A nanobody against a bacterial acylphosphatase

A lone histidine stands out at this site on a bacterial acylphosphatase, a polar side chain beside a valine-rich surface made of helix and strands. The binder is a nanobody (VHH). All structures here are computed, and the effect of each substitution is deduced from how a model rates the predicted interface, not from measurement.

Target sequence: MCGRPGDDGDMRSAVDVTVTGRVQGVSFRYYADREADRLGVAGWVRNEPDGTVAAHVEGDPGAVAAFVRWCHDGPRLAHVEQVDVRDGTDQGLRSFGVR

Starting nanobody: QVQLVESGGGLVQPGGSLRLSCAASGFAFFVHAMNWVRQPPGKGLEWVSGISDDGSSTTYADSVEGRFTIIRDNDKKMVYLQMTSLKTEDTAVYYCAKDKTAVGPLTRDLSHLESEGQGTQVTVSS

Co-folded model of the target and the binder:
Amino acid sequence: MCGRPGDDGDMRSAVDVTVTGRVQGVSFRYYADREADRLGVAGWVRNEPDGTVAAHVEGDPGAVAAFVRWCHDGPRLAHVEQVDVRDGTDQGLRSFGVR
Amino acid sequence: QVQLVESGGGLVQPGGSLRLSCAASGFAFFVHAMNWVRQPPGKGLEWVSGISDDGSSTTYADSVEGRFTIIRDNDKKMVYLQMTSLKTEDTAVYYCAKDKTAVGPLTRDLSHLESEGQGTQVTVSS
């Protein structure tokens, strides 16, 4: 619950995500960056040598969960088979970057 | 490592109340639906209740609906089961279980749930 004055519920959350499937070469990183901007989360996304897409996502817990939800679908050209999510460390990032 | 630590069980009379607690750590709690399952004496596990990752949806087994309430606190990484109007048939070891799928639909299928704790004993007896 980001931005509520005097409320202990404005904590940030962070996750590390691995997306498996036909997810490279389908503009996944471009659309992930757009989705991160729309949701107001920070982090980064990159292609991995094993064919997966990796992301670090941090910010408001609801927004982070919404980003994870988007990853299950991905961009229209992607075929997402699995989304693995692990607890991440909030790095205090203020923007989302494609790497 | 996923850790789920249950507490709050005890001996109560029929008609009584208990509140079970589950402390979670070692995973991204806020993106996983959480569940209670139970094992009655000499029987297998049965699903009791589930709550979505953001707490917006809850589900209950028919045998407990109207008597039990599942609650979560994502800030404290806690799940609770408020039990009222307890019956002798509710006697069981109760376990907290996480849904294996991050941000997925609620399920009653035990194979999609992961239980890591020792459980907490609830005994309903005259």

Residues are numbered sequentially along each chain, not by an antibody scheme. At the start, the binder's Phe30 rests against the target's Ser13, Val15, Pro61 and Val64, and its Val31 meets target Ala65. Binder Ala102 lies on target Val85 and hydrogen bonds through its backbone to that histidine, His72. Binder Val103 covers Ala65, Val68 and Arg69 on the target's helix.

1. What happens on changing the binder's Asp53 to Trp? Result: The substitution is expected to help greatly. Aspartate only grazes target Ala65, whereas tryptophan packs against it, and a broad ring probably suits this nonpolar spot better than a charge does. Elsewhere, binder Val31 moves from target Ala65 to Val85, binder Ala28 reaches target Arg86, and binder Lys77 forms a salt bridge with target Asp87. This becomes the best design so far.

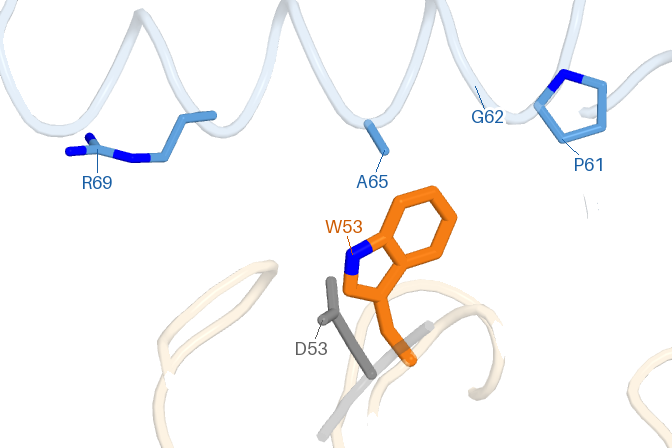
Asp53 to Trp near target Pro61, Gly62, Ala65 and Arg69, with the old side chain gray, the new one orange and target residues blue. Only one of the repeated predictions is pictured each time, with dashes for its possible hydrogen bonds; the text follows the consensus of the predictions, so the two can differ.

2. How does the design fare with binder Val31 to Leu? Result: Little difference is expected. The longer leucine touches target Ala65 in place of Val85, apparently trading one nonpolar contact for another of similar worth. Val31 stays.

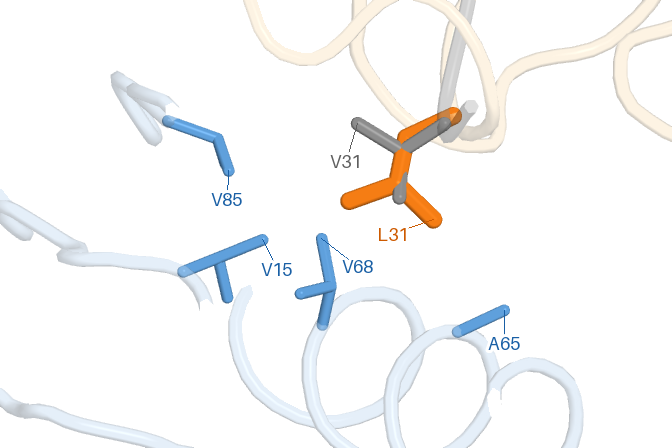
Val31 to Leu among target Val15, Ala65, Val68 and Val85.

3. What follows from binder Phe29 to Pro? Result: This is expected to hurt badly. Phe29 only brushes target Asp87, yet with proline the binder cannot be placed with confidence. So slight a contact does not explain the loss. The ring may support the loop from within, or proline may distort its backbone. Phe29 is kept.

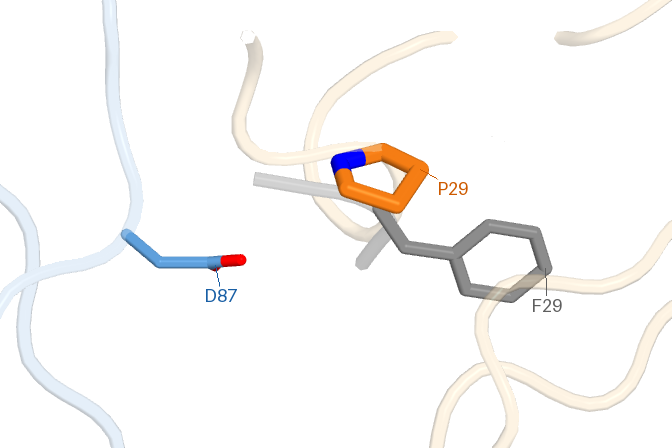
Phe29 to Pro beside target Asp87.

4. What if the binder takes Asp54 to Asn and Ala102 to Val together? Result: The pair is expected to hurt severely and is dropped. Asp54 has no consistent target contact, while Ala102 sits on target Val85 and bonds to His72. With both changed, the predicted complex is unreliable. A branched valine might crowd that close approach, but neither substitution can be blamed alone.

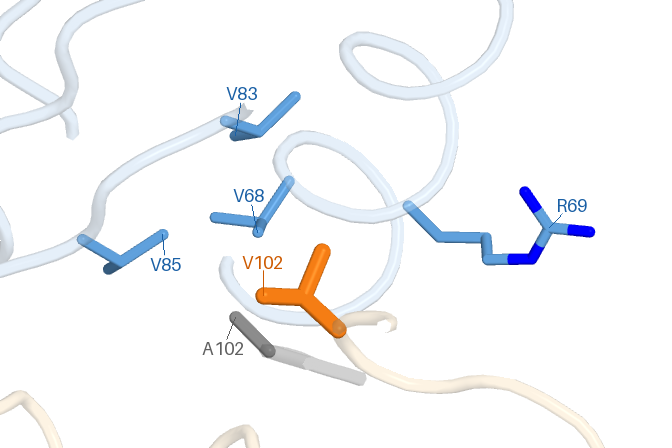
Ala102 to Val with target Val68, Arg69, Val83 and Val85.

5. What does binder Val103 to Tyr do? Result: It is expected to hurt. Tyrosine keeps valine's contacts with target Ala65 and Val68 but loses Arg69, and the binder shifts. Its Phe30 leaves target Pro61, while its Ala28 and Lys77 both lose target Asp87. The ring is probably too bulky to lie on the helix without displacing the rest, and Val103 remains.

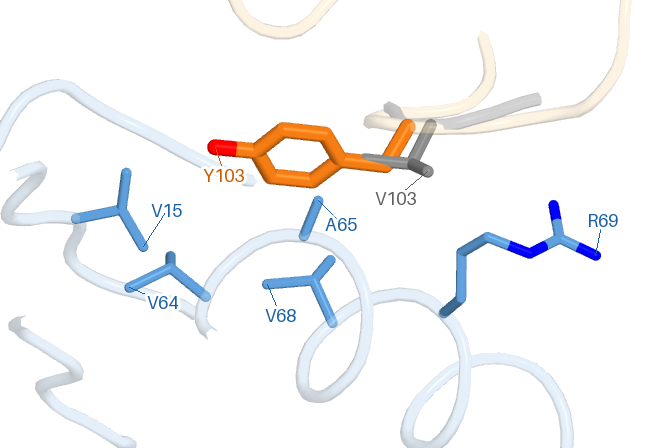
Val103 to Tyr near target Val15, Val64, Ala65, Val68 and Arg69.

6. What comes of shortening binder Val31 to Ala? Result: The smaller side chain is expected to hurt. Valine reaches target Val85, but alanine finds no lasting partner, which suggests that a methyl group is too short here. Binder Ala28 also loses target Arg86, and binder Asp75 comes close to the like charge of target Asp8. The design is set aside.

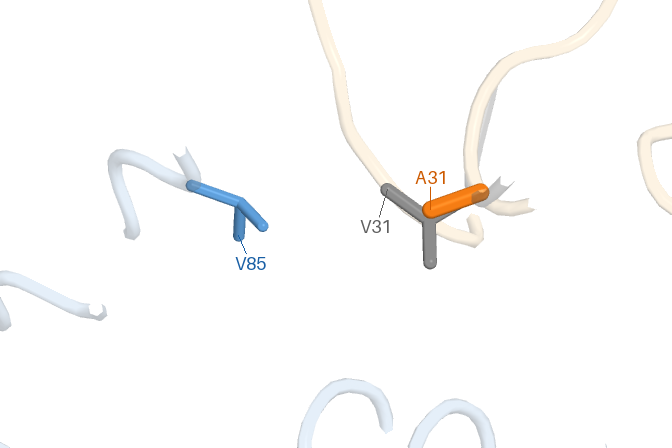
Val31 to Ala beside target Val85.

7. And what of lengthening binder Val31 to Met? Result: Methionine is also expected to hurt, so valine stays. Contact moves from target Val85 to Ala65 and Val68. Leucine gives up Val85 without penalty in design 2, so that loss alone is no explanation. Perhaps a flexible, unbranched chain fits this space less snugly.

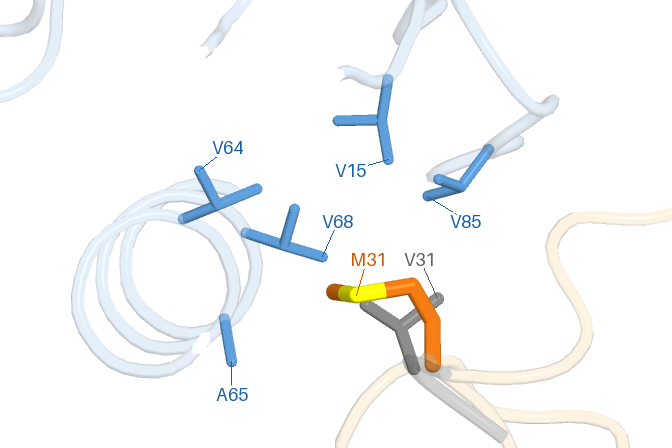
Val31 to Met among target Val15, Val64, Ala65, Val68 and Val85.

8. How does the interface respond to binder Phe27 to Arg? Result: The substitution is expected to hurt a great deal and is not kept. Phenylalanine makes only glancing contact with target Asp87. Arginine could in principle pair with that acid, but no dependable binding arrangement emerges. The ring may matter more for shaping the binder's loop than for touching the target.

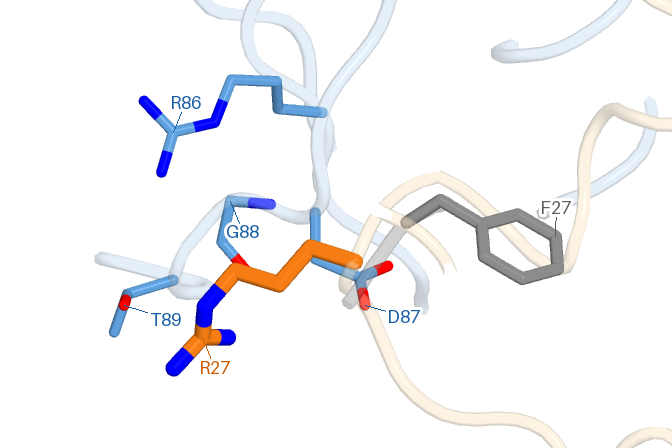
Phe27 to Arg, overlaid on the earlier design's pose, with target Arg86, Asp87, Gly88 and Thr89.

9. What about binder Phe27 to Asn? Result: This too is expected to hurt severely. The faint contact with target Asp87 gives way to an uncertain placement of the whole binder. A small neutral polar residue fares as poorly as a long charged one, consistent with a structural role for the hydrophobic ring. Phe27 is retained.

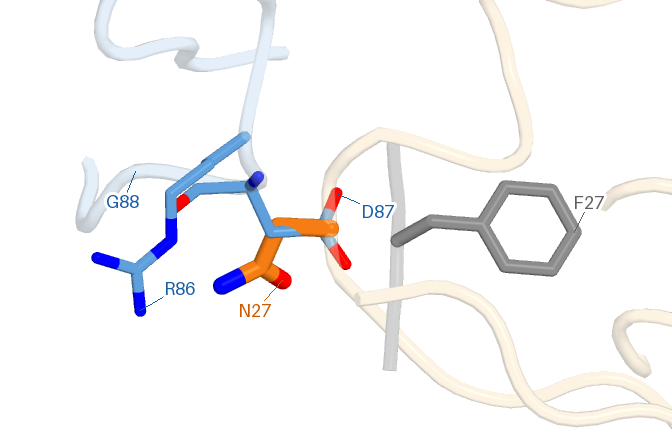
Phe27 to Asn, overlaid on the earlier design's pose, with target Arg86, Asp87 and Gly88.

10. What is the effect of binder Ala28 to Pro? Result: Proline is expected to help. Like alanine, it lies along target Val85, Arg86 and Asp87, but the backbone of neighboring Phe27 now hydrogen bonds to Asp87. Binder Val31 returns from target Val85 to Ala65, and binder Lys77 loses its salt bridge. Proline restricts backbone rotation and may hold the loop in a shape that suits the strand. With Trp53 and Pro28, this is the best design so far.

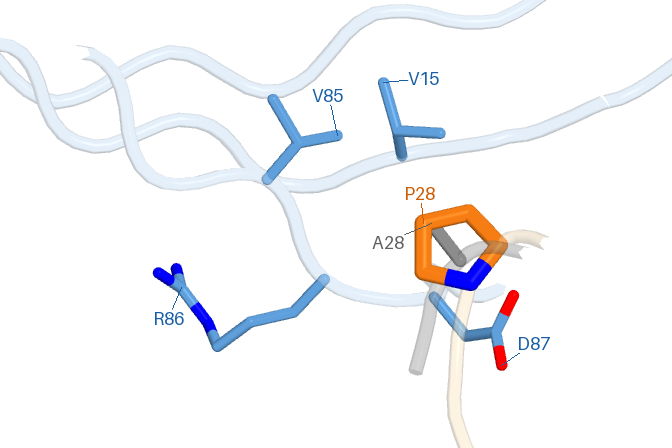
Ala28 to Pro with target Val15, Val85, Arg86 and Asp87.

11. Where does binder Phe30 to Leu lead? Result: It is expected to hurt greatly. Phenylalanine spans the target from strand residues Ser13 and Val15 to helix residues Pro61 and Val64, whereas the leucine design has no convincing docked position. Although also hydrophobic, leucine probably lacks the reach and flat face to bridge them. Phe30 stays.

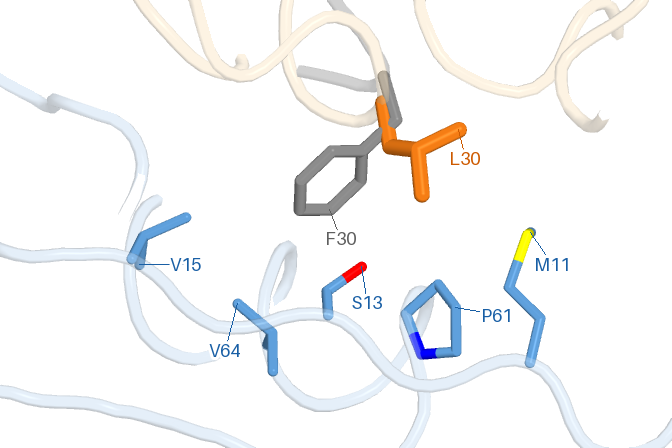
Phe30 to Leu among target Met11, Ser13, Val15, Pro61 and Val64.

12. How do Phe27 to Tyr and Pro28 to Trp act together in the binder? Result: They are expected to hurt badly, and neither is carried forward. The original residues supply the backbone bond to target Asp87 and the packing from Val85 to Asp87. Their replacements leave the binder's position in doubt. Tryptophan adds bulk and removes proline's restraint, while tyrosine adds a hydroxyl, but their effects cannot be separated.

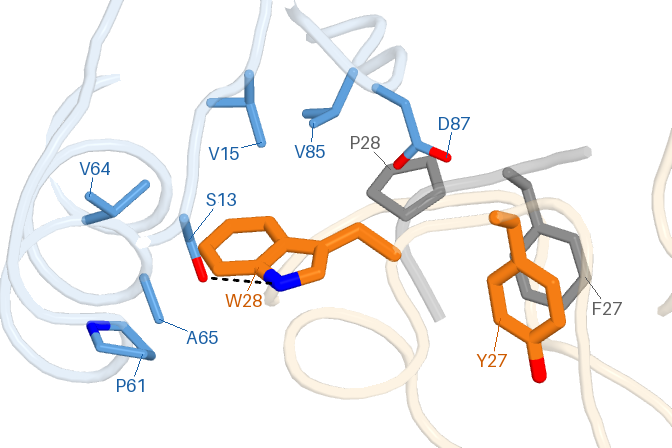
Phe27 to Tyr and Pro28 to Trp near target Ser13, Val15, Pro61, Val85 and Asp87.

13. What does the binder's Ala102 to Pro bring? Result: It is expected neither to help nor to hurt appreciably. Proline preserves the backbone bond to target His72 and the contact with Val85, and it also reaches Val68 and Val83. Added contacts need not improve a design, and Ala102 stays in the best design so far.

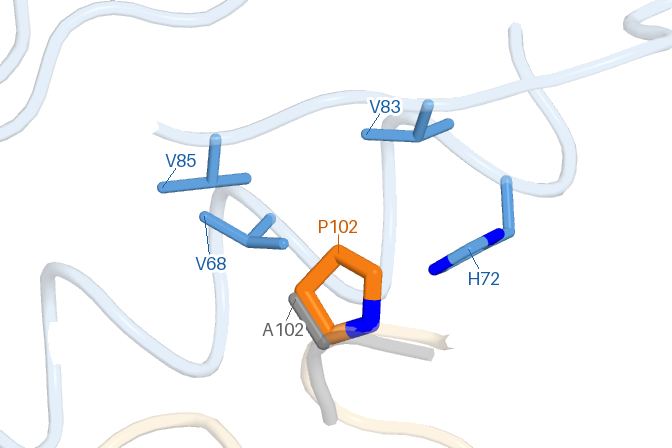
Ala102 to Pro with target Val68, His72, Val83 and Val85.

14. What happens with binder Val31 to Trp plus Ala102 to Thr? Result: This combination is expected to hurt severely and is discarded. Beforehand, Val31 touches target Ala65, and Ala102 engages target His72 and Val85. Afterward, no trustworthy complex is predicted. Either the large indole or the branched, polar threonine could be responsible.

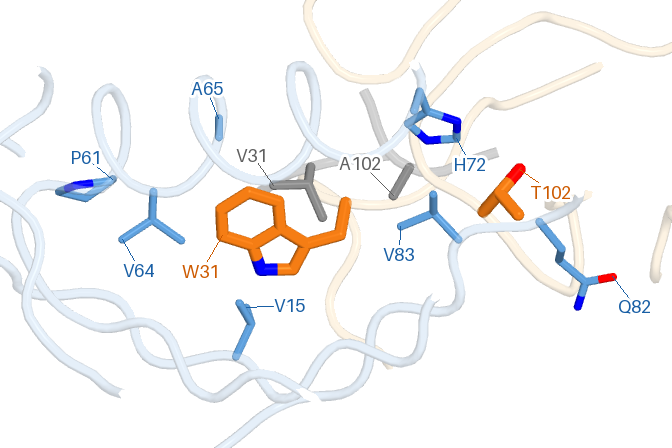
Val31 to Trp and Ala102 to Thr near target Val15, Val64, Ala65, His72 and Val83.

15. What happens with binder Val31 to Leu plus Ala102 to Pro? Result: Together they are expected to help, giving a new best design so far. Leucine keeps valine's contact with target Ala65 and adds Val15 and Val85. Proline again adds target Val68 and Val83 to alanine's contacts, and binder His32 now meets Val85. Each substitution is about neutral singly, so they may cooperate in filling the space between helix and strands. However, design 2 lacks Pro28, which could also alter how leucine fits.

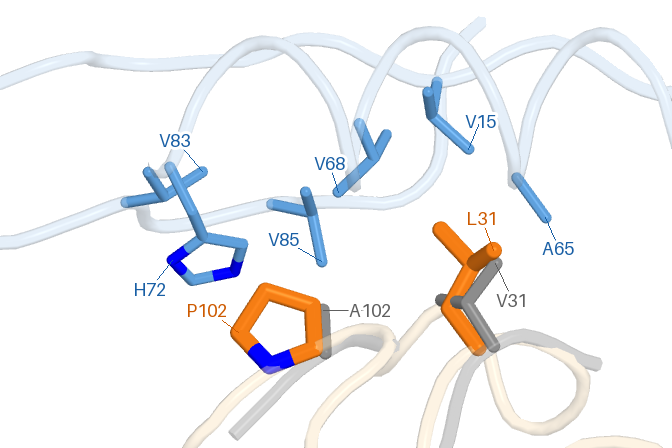
Val31 to Leu and Ala102 to Pro with target Val15, Ala65, Val68, His72, Val83 and Val85.

16. How does binder Phe30 to Val compare? Result: Valine is expected to hurt greatly. It maintains none of the ring's contacts with target Ser13, Val15, Pro61 and Val64. The binder shifts, and its Leu31 loses target Val85. As with leucine at position 30, a smaller aliphatic group seems unable to cover this patch, so Phe30 is kept.

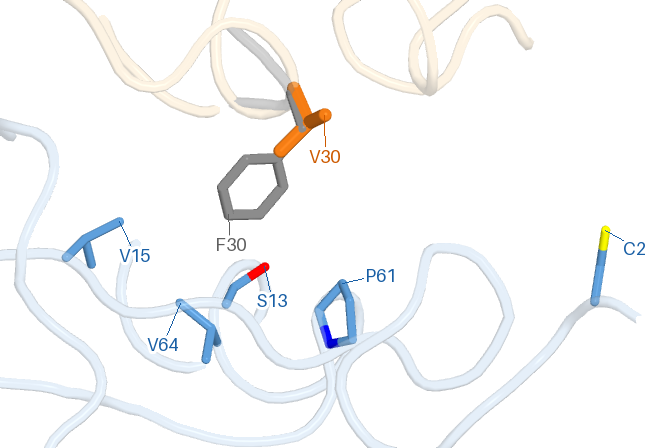
Phe30 to Val with target Cys2, Ser13, Val15, Pro61 and Val64.

17. What follows from binder Val103 to Lys? Result: The substitution is expected to hurt badly and is not adopted. Valine sits against target Ala65, Val68 and Arg69, but with lysine the binder has no reliable placement. A long, positively charged side chain is probably ill suited to a nonpolar patch bordered by an arginine.

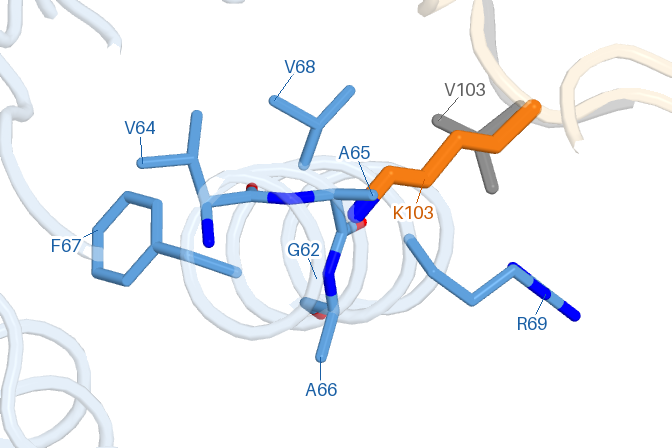
Val103 to Lys, overlaid on the earlier design's pose, near target Val64, Ala65, Val68 and Arg69.

Design 15 is the best overall. It carries Ala28 to Pro, Val31 to Leu, Asp53 to Trp and Ala102 to Pro, and its confidently predicted interface ranks far above that of the start.

Final nanobody: QVQLVESGGGLVQPGGSLRLSCAASGFPFFLHAMNWVRQPPGKGLEWVSGISWDGSSTTYADSVEGRFTIIRDNDKKMVYLQMTSLKTEDTAVYYCAKDKTPVGPLTRDLSHLESEGQGTQVTVSS

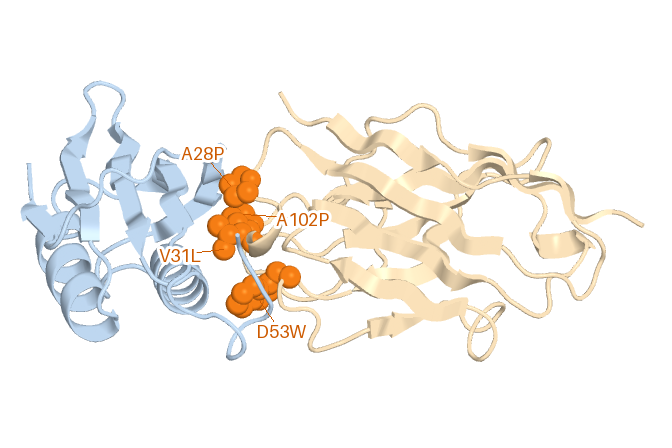
The whole final complex, with the target pale blue, the binder pale orange and the side chains that differ from the start as orange spheres.

For this target, the predictions favor closely fitted nonpolar side chains, supported by hydrogen bonds from the binder's backbone at position 27 to target Asp87 and at position 102 to target His72. Aromatic rings are preferred at binder position 30, where phenylalanine spans target Ser13, Val15, Pro61 and Val64, and at position 53, where tryptophan lies on target Ala65. Proline at binder position 28 suits the target's strand from Val85 to Asp87. Leucine at 31 and proline at 102 are favored as a pair over the target's valines, with binder His32 joining them on Val85. A compact valine at binder position 103 fits target Ala65, Val68 and Arg69.

The predictions argue against smaller aliphatic residues at binder position 30, alanine or methionine at 31, and a large ring or positive charge at 103. They also disfavor arginine or asparagine at 27 and proline at 29, where the phenylalanines may be holding the loop in shape. Tyrosine at 27, tryptophan at 28 or 31, asparagine at 54, and valine or threonine at 102 appear only in unfavorable pairs, so their individual effects remain unknown.